# Designing a minibinder against a SpoIIAA-like protein

The target is a SpoIIAA-like protein from *Zunongwangia*.

Target sequence: MNLIKFKDFQLKFAPTFMQLEIFHEGHYGVEDYKECLRLKLDVYGDKKIGIVVRRINAEDRYSFDPMLLLSGNKSIEKHANWVVLVSDKFSDKLNLKFVQIFTSLYCLSFADYNEALAFINSGSLPVL

Starting binder sequence: NPMSLAEMIKAAANSPDDDETAPVIAKLKKVLKGADDETRMAFFEEAVKVRDKAEEKDEEEEKKKKKKKQ

Predicted starting complex, target first:
């Protein structure tokens, strides 16, 4: 996957999904979303894609601005159809439930990254 | 029989059975879609408080896992 690094996160681009990896003590907010959207449009055009969200290390901590879900949900729904979260943390699963509540995205979580990739590559999404 | 917003969010996030949480999520989506901006913001603020407590709990569990690394 091609990789682009930012101050607080990095993006990897796969054929059908974009992978968001947020760094320890990083913050993901509205301005970060705008930059990711610009790159999504450059790489994928108007095609709806999946989003994979993960930590680089299991103990990493980051912050996510939940206002993105309240005010940006229509934009997110226009450009994405599913989210796969890789985490075993309760707080991350809660953030995924916020995505599920405020958007129409299909949401799944896996504790193991390789299991998540195997599921994605099996072709079961976006049906699930 | 009203659950608080915090109880509904925790139930949805912690159930091992997605079939049990799906009705709660569907109810939340319906209520929030029909709600005014003040109600949506109040739900959002409560949800953030629940998330912050969950982060504290995750931090304590991570410290326990790392107790012998040093």
């Amino acid at each position: 996957m091609n990789l682009i690094k930012f101050k607080d996160f990095q993006l990897k681009f796969a054929p059908t999904f974009m992978q968001l990896e947020i760094f320890h003590e990083g913050h993901y907010g509205v301005e970060d979303y705008k930059e990711c959207l610009r790159l999504k449009l450059d790489v994928y055009g108007d095609k709806k894609i999946g989003i994979v969200v993960r930590r680089i290390n299991a103990e990493d901590r980051y912050s996510f601005d939940p206002m993105l879900l309240l005010s940006g949900n229509k934009s997110i729904e226009k450009h994405a159809n599913w989210v796969v979260l890789v985490s075993d943390k309760f707080s991350d699963k809660l953030n995924l439930k916020f995505v599920q509540i405020f958007t129409s995205l299909y949401c799944l979580s896996f504790a193991d990254y390789n299991e998540a990739l195997a599921f994605i590559n099996s072709g079961s999404l976006p049906v699930l | 029989n009203p659950m608080s917003l915090a109880e509904m969010i925790k139930a949805a996030a912690n159930s091992p059975d997605d079939d049990e949480t799906a009705p709660v999520i569907a109810k939340l989506k319906k209520v929030l879609k029909g709600a005014d901006d003040e109600t949506r913001m109040a739900f959002f603020e409560e949800a953030v408080k629940v998330r912050d407590k969950a982060e504290e709990k995750d931090e304590e569990e991570e410290k326990k896992k790392k107790k012998k690394k040093q």

All structures here are computer models, and every effect on binding is predicted from them rather than measured.

## Candidate 1

Q: What happens on changing the binder's glutamate 59 to aspartate?

A: Predicted binding stays about the same, so the starting design remains the baseline. The edit shortens an acidic side chain in helix 3, and neither version settles into a reliable position on the target.

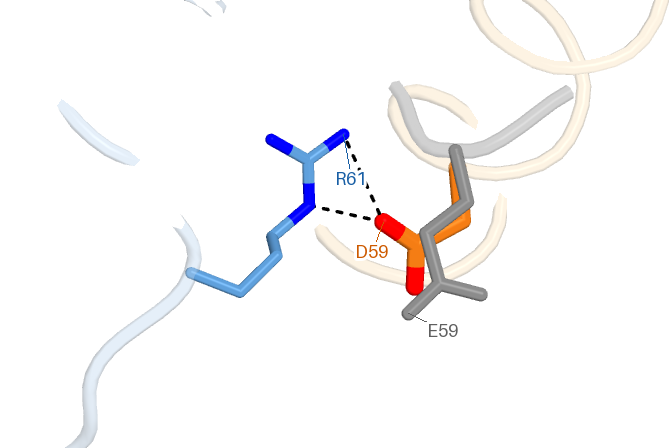
Glutamate 59 to aspartate near target Arg61, with the old side chain gray, the new one orange and target residues blue. Each close-up shows one of several predicted models, with close polar atoms joined by dashes; the text goes by what most predictions agree on, which may be fewer bonds.

## Candidate 2

Q: What about lysine 29 to arginine, in binder helix 2?

A: No real change in binding is predicted, and the baseline stands. The positive charge is preserved, and the binder's placement is still uncertain.

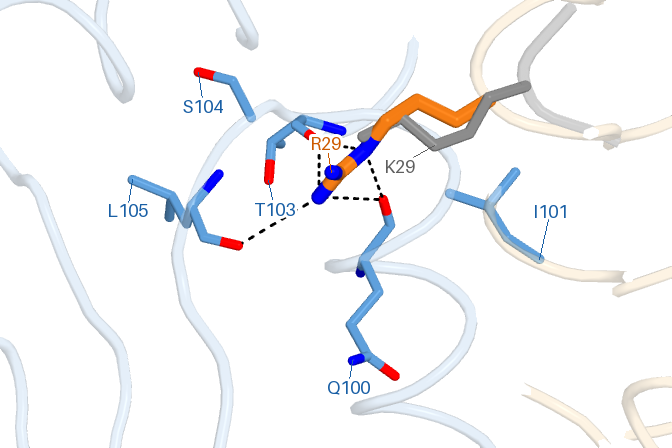
Lysine 29 to arginine, with target Gln100, Ile101 and Thr103.

## Candidate 3

Q: How does glutamate 62 to alanine, in binder helix 3, fare?

A: It is predicted to bind much like the baseline and is not kept. Removing this negative charge yields no trustworthy model of the complex.

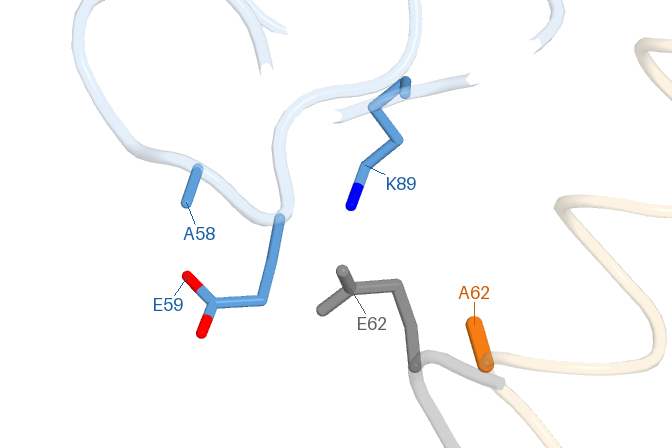
Glutamate 62 to alanine, with target Ala58, Glu59 and Lys89.

## Candidate 4

Q: What follows from alanine 47 to lysine, in the same helix?

A: The candidate is predicted to bind worse and is dropped. A long, charged side chain replaces a methyl group, but neither design docks convincingly, so no contacts explain the decline.

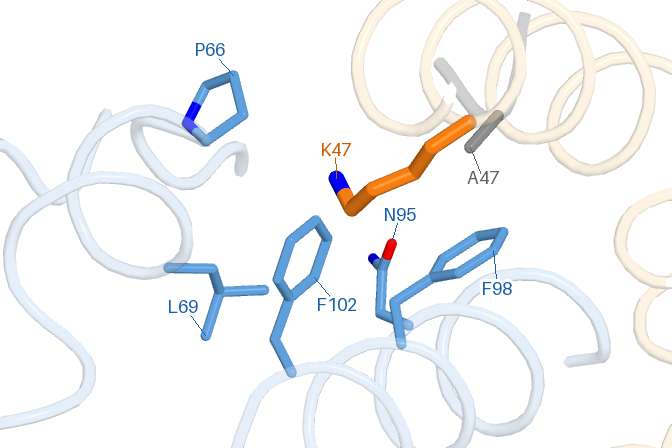
Alanine 47 to lysine, with target Pro66, Phe98 and Phe102.

## Candidate 5

Q: What does alanine 12 to leucine do in binder helix 1?

A: It is predicted to bind far better and becomes the baseline. The binder now takes up a defined position, with Leu12 grazing the target's Phe90, Leu94, Lys97, Phe98 and Ile101. This helical surface is largely hydrophobic, so a bigger nonpolar side chain plausibly suits it, though such light contact hardly accounts for the whole gain.

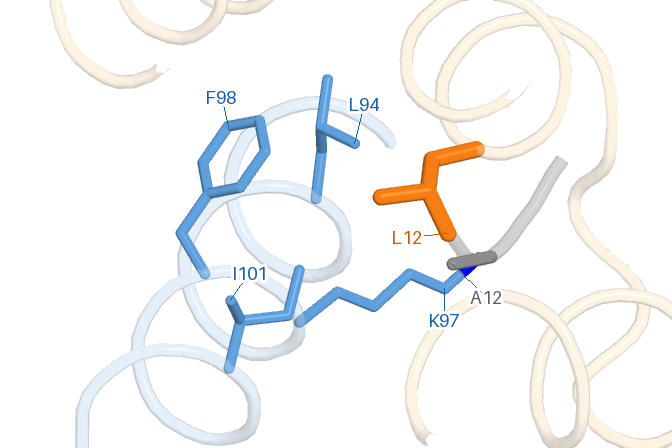
Alanine 12 to leucine, with target Leu94, Lys97, Phe98 and Ile101.

## Candidate 6

Q: How does aspartate 58 to tryptophan, in binder helix 3, compare?

A: This one is predicted to bind worse, so Asp58 stays. Aspartate lies against target Lys89 and hydrogen-bonds to the Ser91 side chain and the backbone of Phe90 and Ser91. Tryptophan touches Lys89 and Phe90 but makes none of those bonds, and binder Ala54 loses contact with Ser91. The start of this target helix apparently prefers a small hydrogen-bond acceptor to a bulky ring.

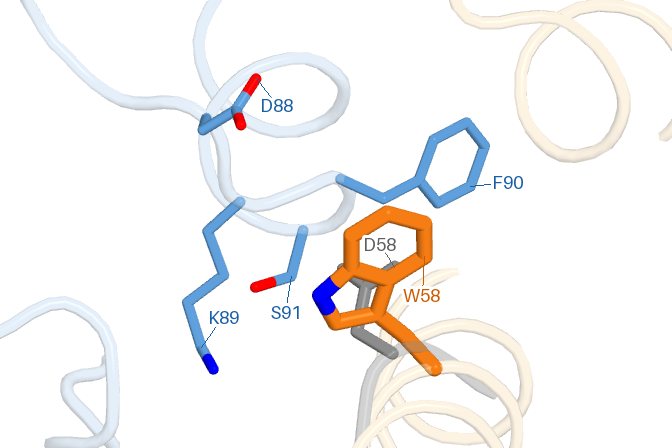
Aspartate 58 to tryptophan, with target Lys89, Phe90 and Ser91.

## Candidate 7

Q: What comes of phenylalanine 44 to tyrosine, also in helix 3?

A: The design is predicted to bind better, and Tyr44 joins the baseline. Phenylalanine rests against target Pro66, Leu69 and Phe102, whereas tyrosine meets Pro66, Met67 and Leu70 and hydrogen-bonds to Asp65. Binder Arg51 also gains a hydrogen bond to the target's Phe64 backbone. A ring with a polar tip may suit this boundary between hydrophobic and polar surface.

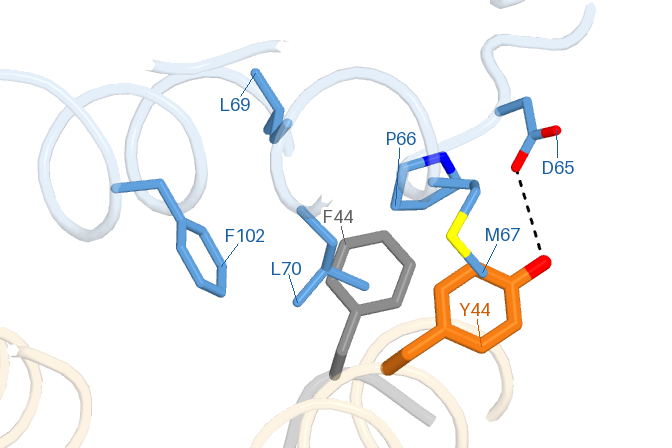
Phenylalanine 44 to tyrosine, with target Asp65, Pro66, Met67 and Leu70.

## Candidate 8

Q: What is the effect of arginine 40 to isoleucine, one turn earlier?

A: It is predicted to bind worse, leaving the baseline unchanged. Both side chains touch target Leu70, but only arginine can hydrogen-bond to its backbone. Binder Tyr44 also loses its bond to target Asp65, and binder Val48 parts from target Pro66. Arginine's reach and polar end probably help secure this edge of the interface.

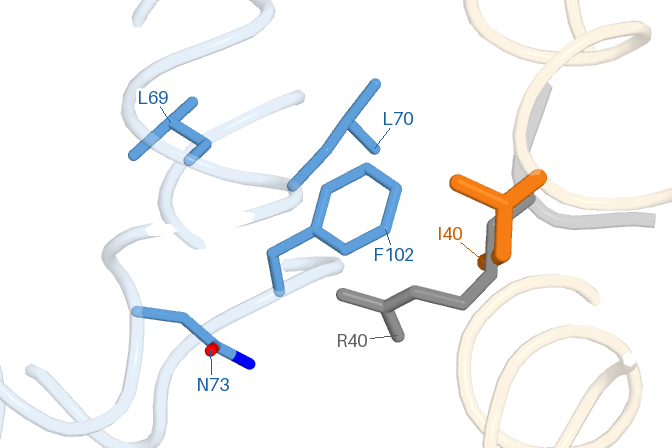
Arginine 40 to isoleucine, with target Leu69, Leu70 and Asn73.

## Candidate 9

Q: Where does arginine 51 to glutamine, midway along binder helix 3, lead?

A: The candidate is predicted to bind better and takes over as the baseline. Glutamine preserves arginine's hydrogen bonds to target Asn95 and the Phe64 backbone while fitting against Pro66 and Phe98. Binder Ile9 now reaches target Phe98, binder Ala47 meets target Pro66, and the backbone of binder Leu12 bonds to target Lys97. The shorter, neutral side chain seems to allow a snugger fit, even though binder Tyr44 gives up its bond to target Asp65.

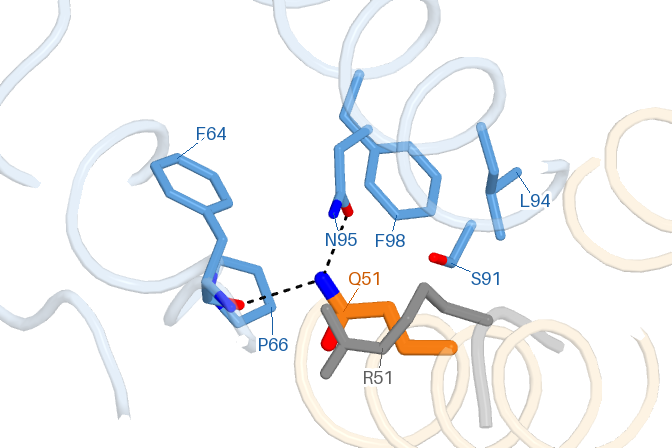
Arginine 51 to glutamine, with target Phe64, Pro66, Asn95 and Phe98.

## Candidate 10

Q: What about valine 50 to leucine, next door?

A: Leucine is predicted to bind worse and is set aside. Valine sits firmly against target Leu94, while leucine only brushes it, and binder Ile9 loses touch with target Phe98. Both side chains are hydrophobic, so shape is the likely difference.

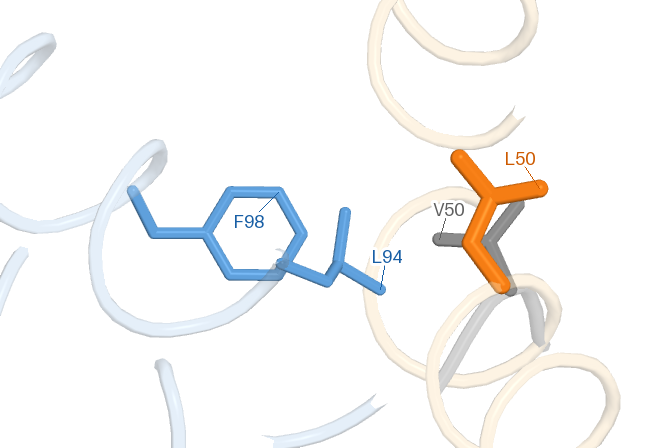
Valine 50 to leucine, with target Leu94 and Phe98.

## Candidate 11

Q: What happens with lysine 57 to aspartate, in binder helix 3?

A: Predicted binding hardly moves, and the baseline keeps Lys57. Lysine leans on target Phe90, whereas aspartate has no lasting partner. Binder Pro16 picks up contact with Phe90, perhaps compensating. The backbone bond from binder Leu12 to target Lys97 disappears without evident cost.

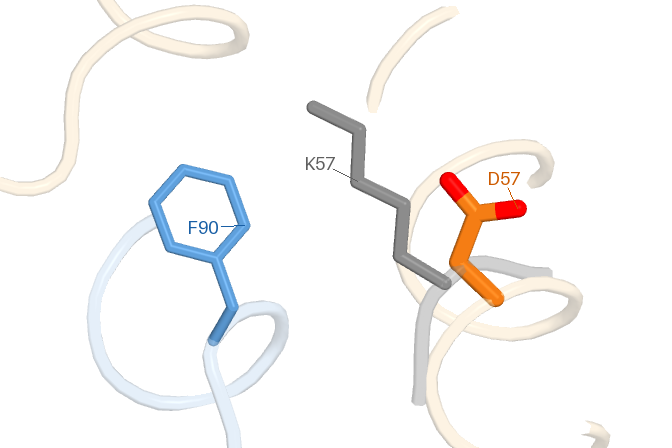
Lysine 57 to aspartate, with target Phe90.

## Candidate 12

Q: How does the binder's glutamate 62 to glycine turn out?

A: It is predicted to bind about as well as the baseline and is not adopted. Glutamate forms a salt bridge with target Lys89 but also sits near the like-charged target Glu59. Glycine removes both interactions and merely skims that Glu59, so the lost attraction and repulsion may cancel.

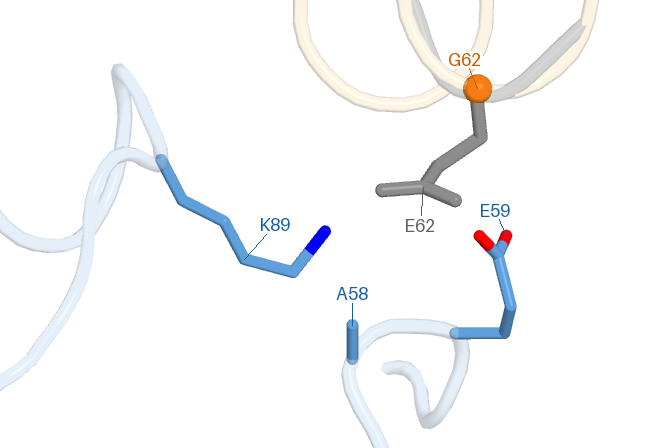
Glutamate 62 to glycine, with target Glu59 and Lys89.

## Candidate 13

Q: What does the binder's alanine 47 to methionine bring?

A: The design is predicted to bind worse, so Ala47 remains. Alanine nestles against target Pro66 and Phe98. Methionine reaches Phe102 as well, but binder Phe43 loses its contacts with target Leu70 and Phe98. Since lysine also fared worse here, the position probably has little room for a long side chain, charged or not.

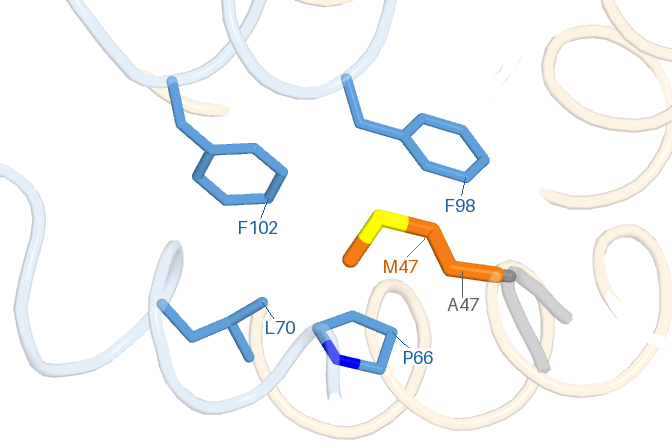
Alanine 47 to methionine, with target Pro66, Leu70, Phe98 and Phe102.

## Candidate 14

Q: And aspartate 19 to alanine, in binder helix 2?

A: The prediction is essentially unchanged, and the edit is not carried forward. Neither residue makes sustained contact with the target, which likely explains why the charge matters little.

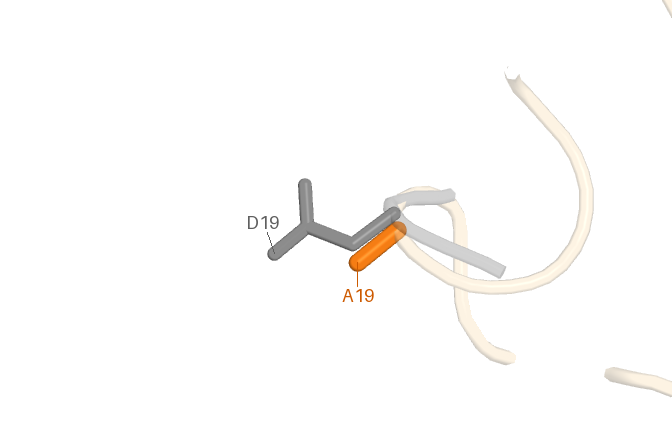
Aspartate 19 to alanine, with no target residue close enough to be drawn.

## Candidate 15

Q: What results from lysine 66 to serine, late in binder helix 3?

A: The two designs are predicted to bind similarly, and the baseline holds. Lysine touches target Glu59 and forms a salt bridge with it, while serine keeps no steady contact. Charge pairs at an interface's rim compete with water, which may be why this one is dispensable.

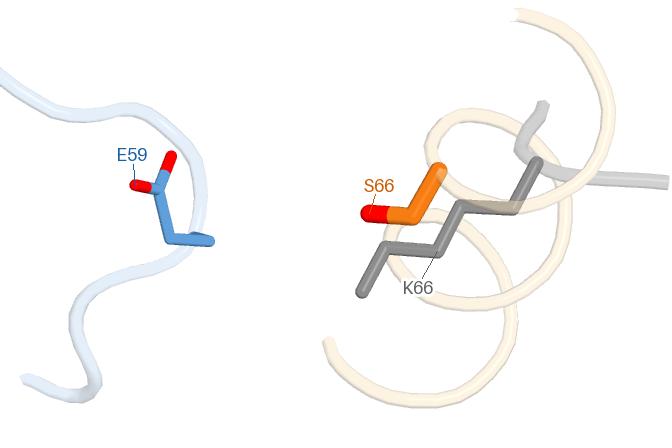
Lysine 66 to serine, with target Glu59.

## Candidate 16

Q: What happens on returning the binder's tyrosine 44 to phenylalanine?

A: The candidate is predicted to bind far worse, and Tyr44 is retained. Both rings contact target Pro66, Met67 and Leu70. Tyrosine has no hydrogen bond to Asp65 in this baseline, so that bond cannot explain the gap. Binder Phe43 does lose target Leu70, and binder Ala47 loses target Pro66. The hydroxyl may influence how the helix sits, but the contacts do not show how.

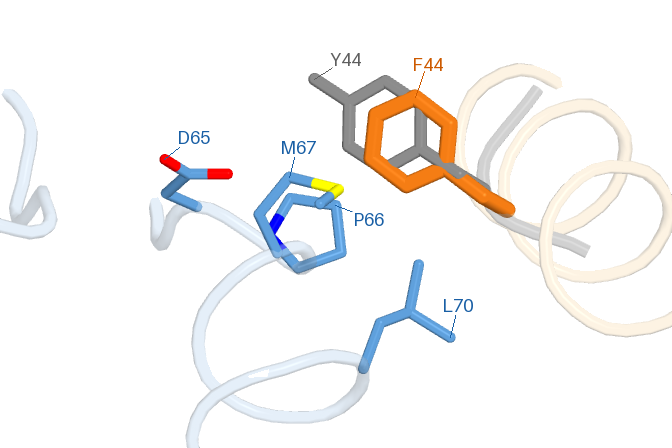
Tyrosine 44 to phenylalanine, with target Asp65, Pro66, Met67 and Leu70.

## Candidate 17

Q: How does leucine 28 to isoleucine, in binder helix 2, fare?

A: Isoleucine is predicted to bind far worse, and the baseline keeps Leu28. Both residues lie against target Ile101, so the contacts leave the drop unexplained. Isoleucine branches nearer the backbone, which might disturb the helix or its packing within the binder.

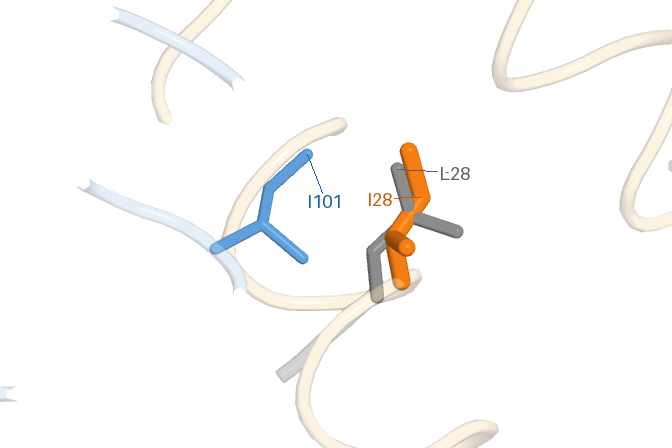
Leucine 28 to isoleucine, with target Ile101.

## The final design

The best design carries alanine 12 to leucine, phenylalanine 44 to tyrosine and arginine 51 to glutamine. It is predicted to bind far better than the starting design, with a confidently modelled interface.

Final binder sequence: NPMSLAEMIKALANSPDDDETAPVIAKLKKVLKGADDETRMAFYEEAVKVQDKAEEKDEEEEKKKKKKKQ

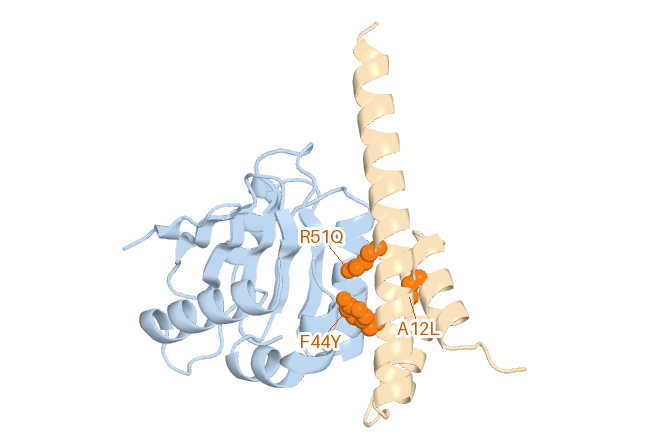
The final complex, with the target pale blue, the binder pale orange and the side chains that differ from the start as orange spheres.

## What this target wants

The predictions favor nonpolar cover for two helical patches on the target: Pro66, Met67 and Leu70, and Phe90, Leu94, Phe98, Ile101 and Phe102. On the binder, that means leucine at 12 and 28, tyrosine at 44, a small alanine at 47 and a compact valine at 50. Binder Ile9, Ile25, Leu32 and Phe43 also contribute contacts, though none is tested by an edit.

They also favor well-placed polar side chains that reach the target's backbone. Binder Arg40 bonds to target Leu70, binder Gln51 to target Phe64 and the Asn95 side chain, and binder Asp58 to target Phe90 and Ser91.

The models argue against long side chains at binder position 47, trading the hydrogen bonds at 40 or 58 for hydrophobic contact, and seemingly mild swaps at 28, 44 and 50. The charges at binder positions 19, 57, 62 and 66, edited one at a time, make little predicted difference.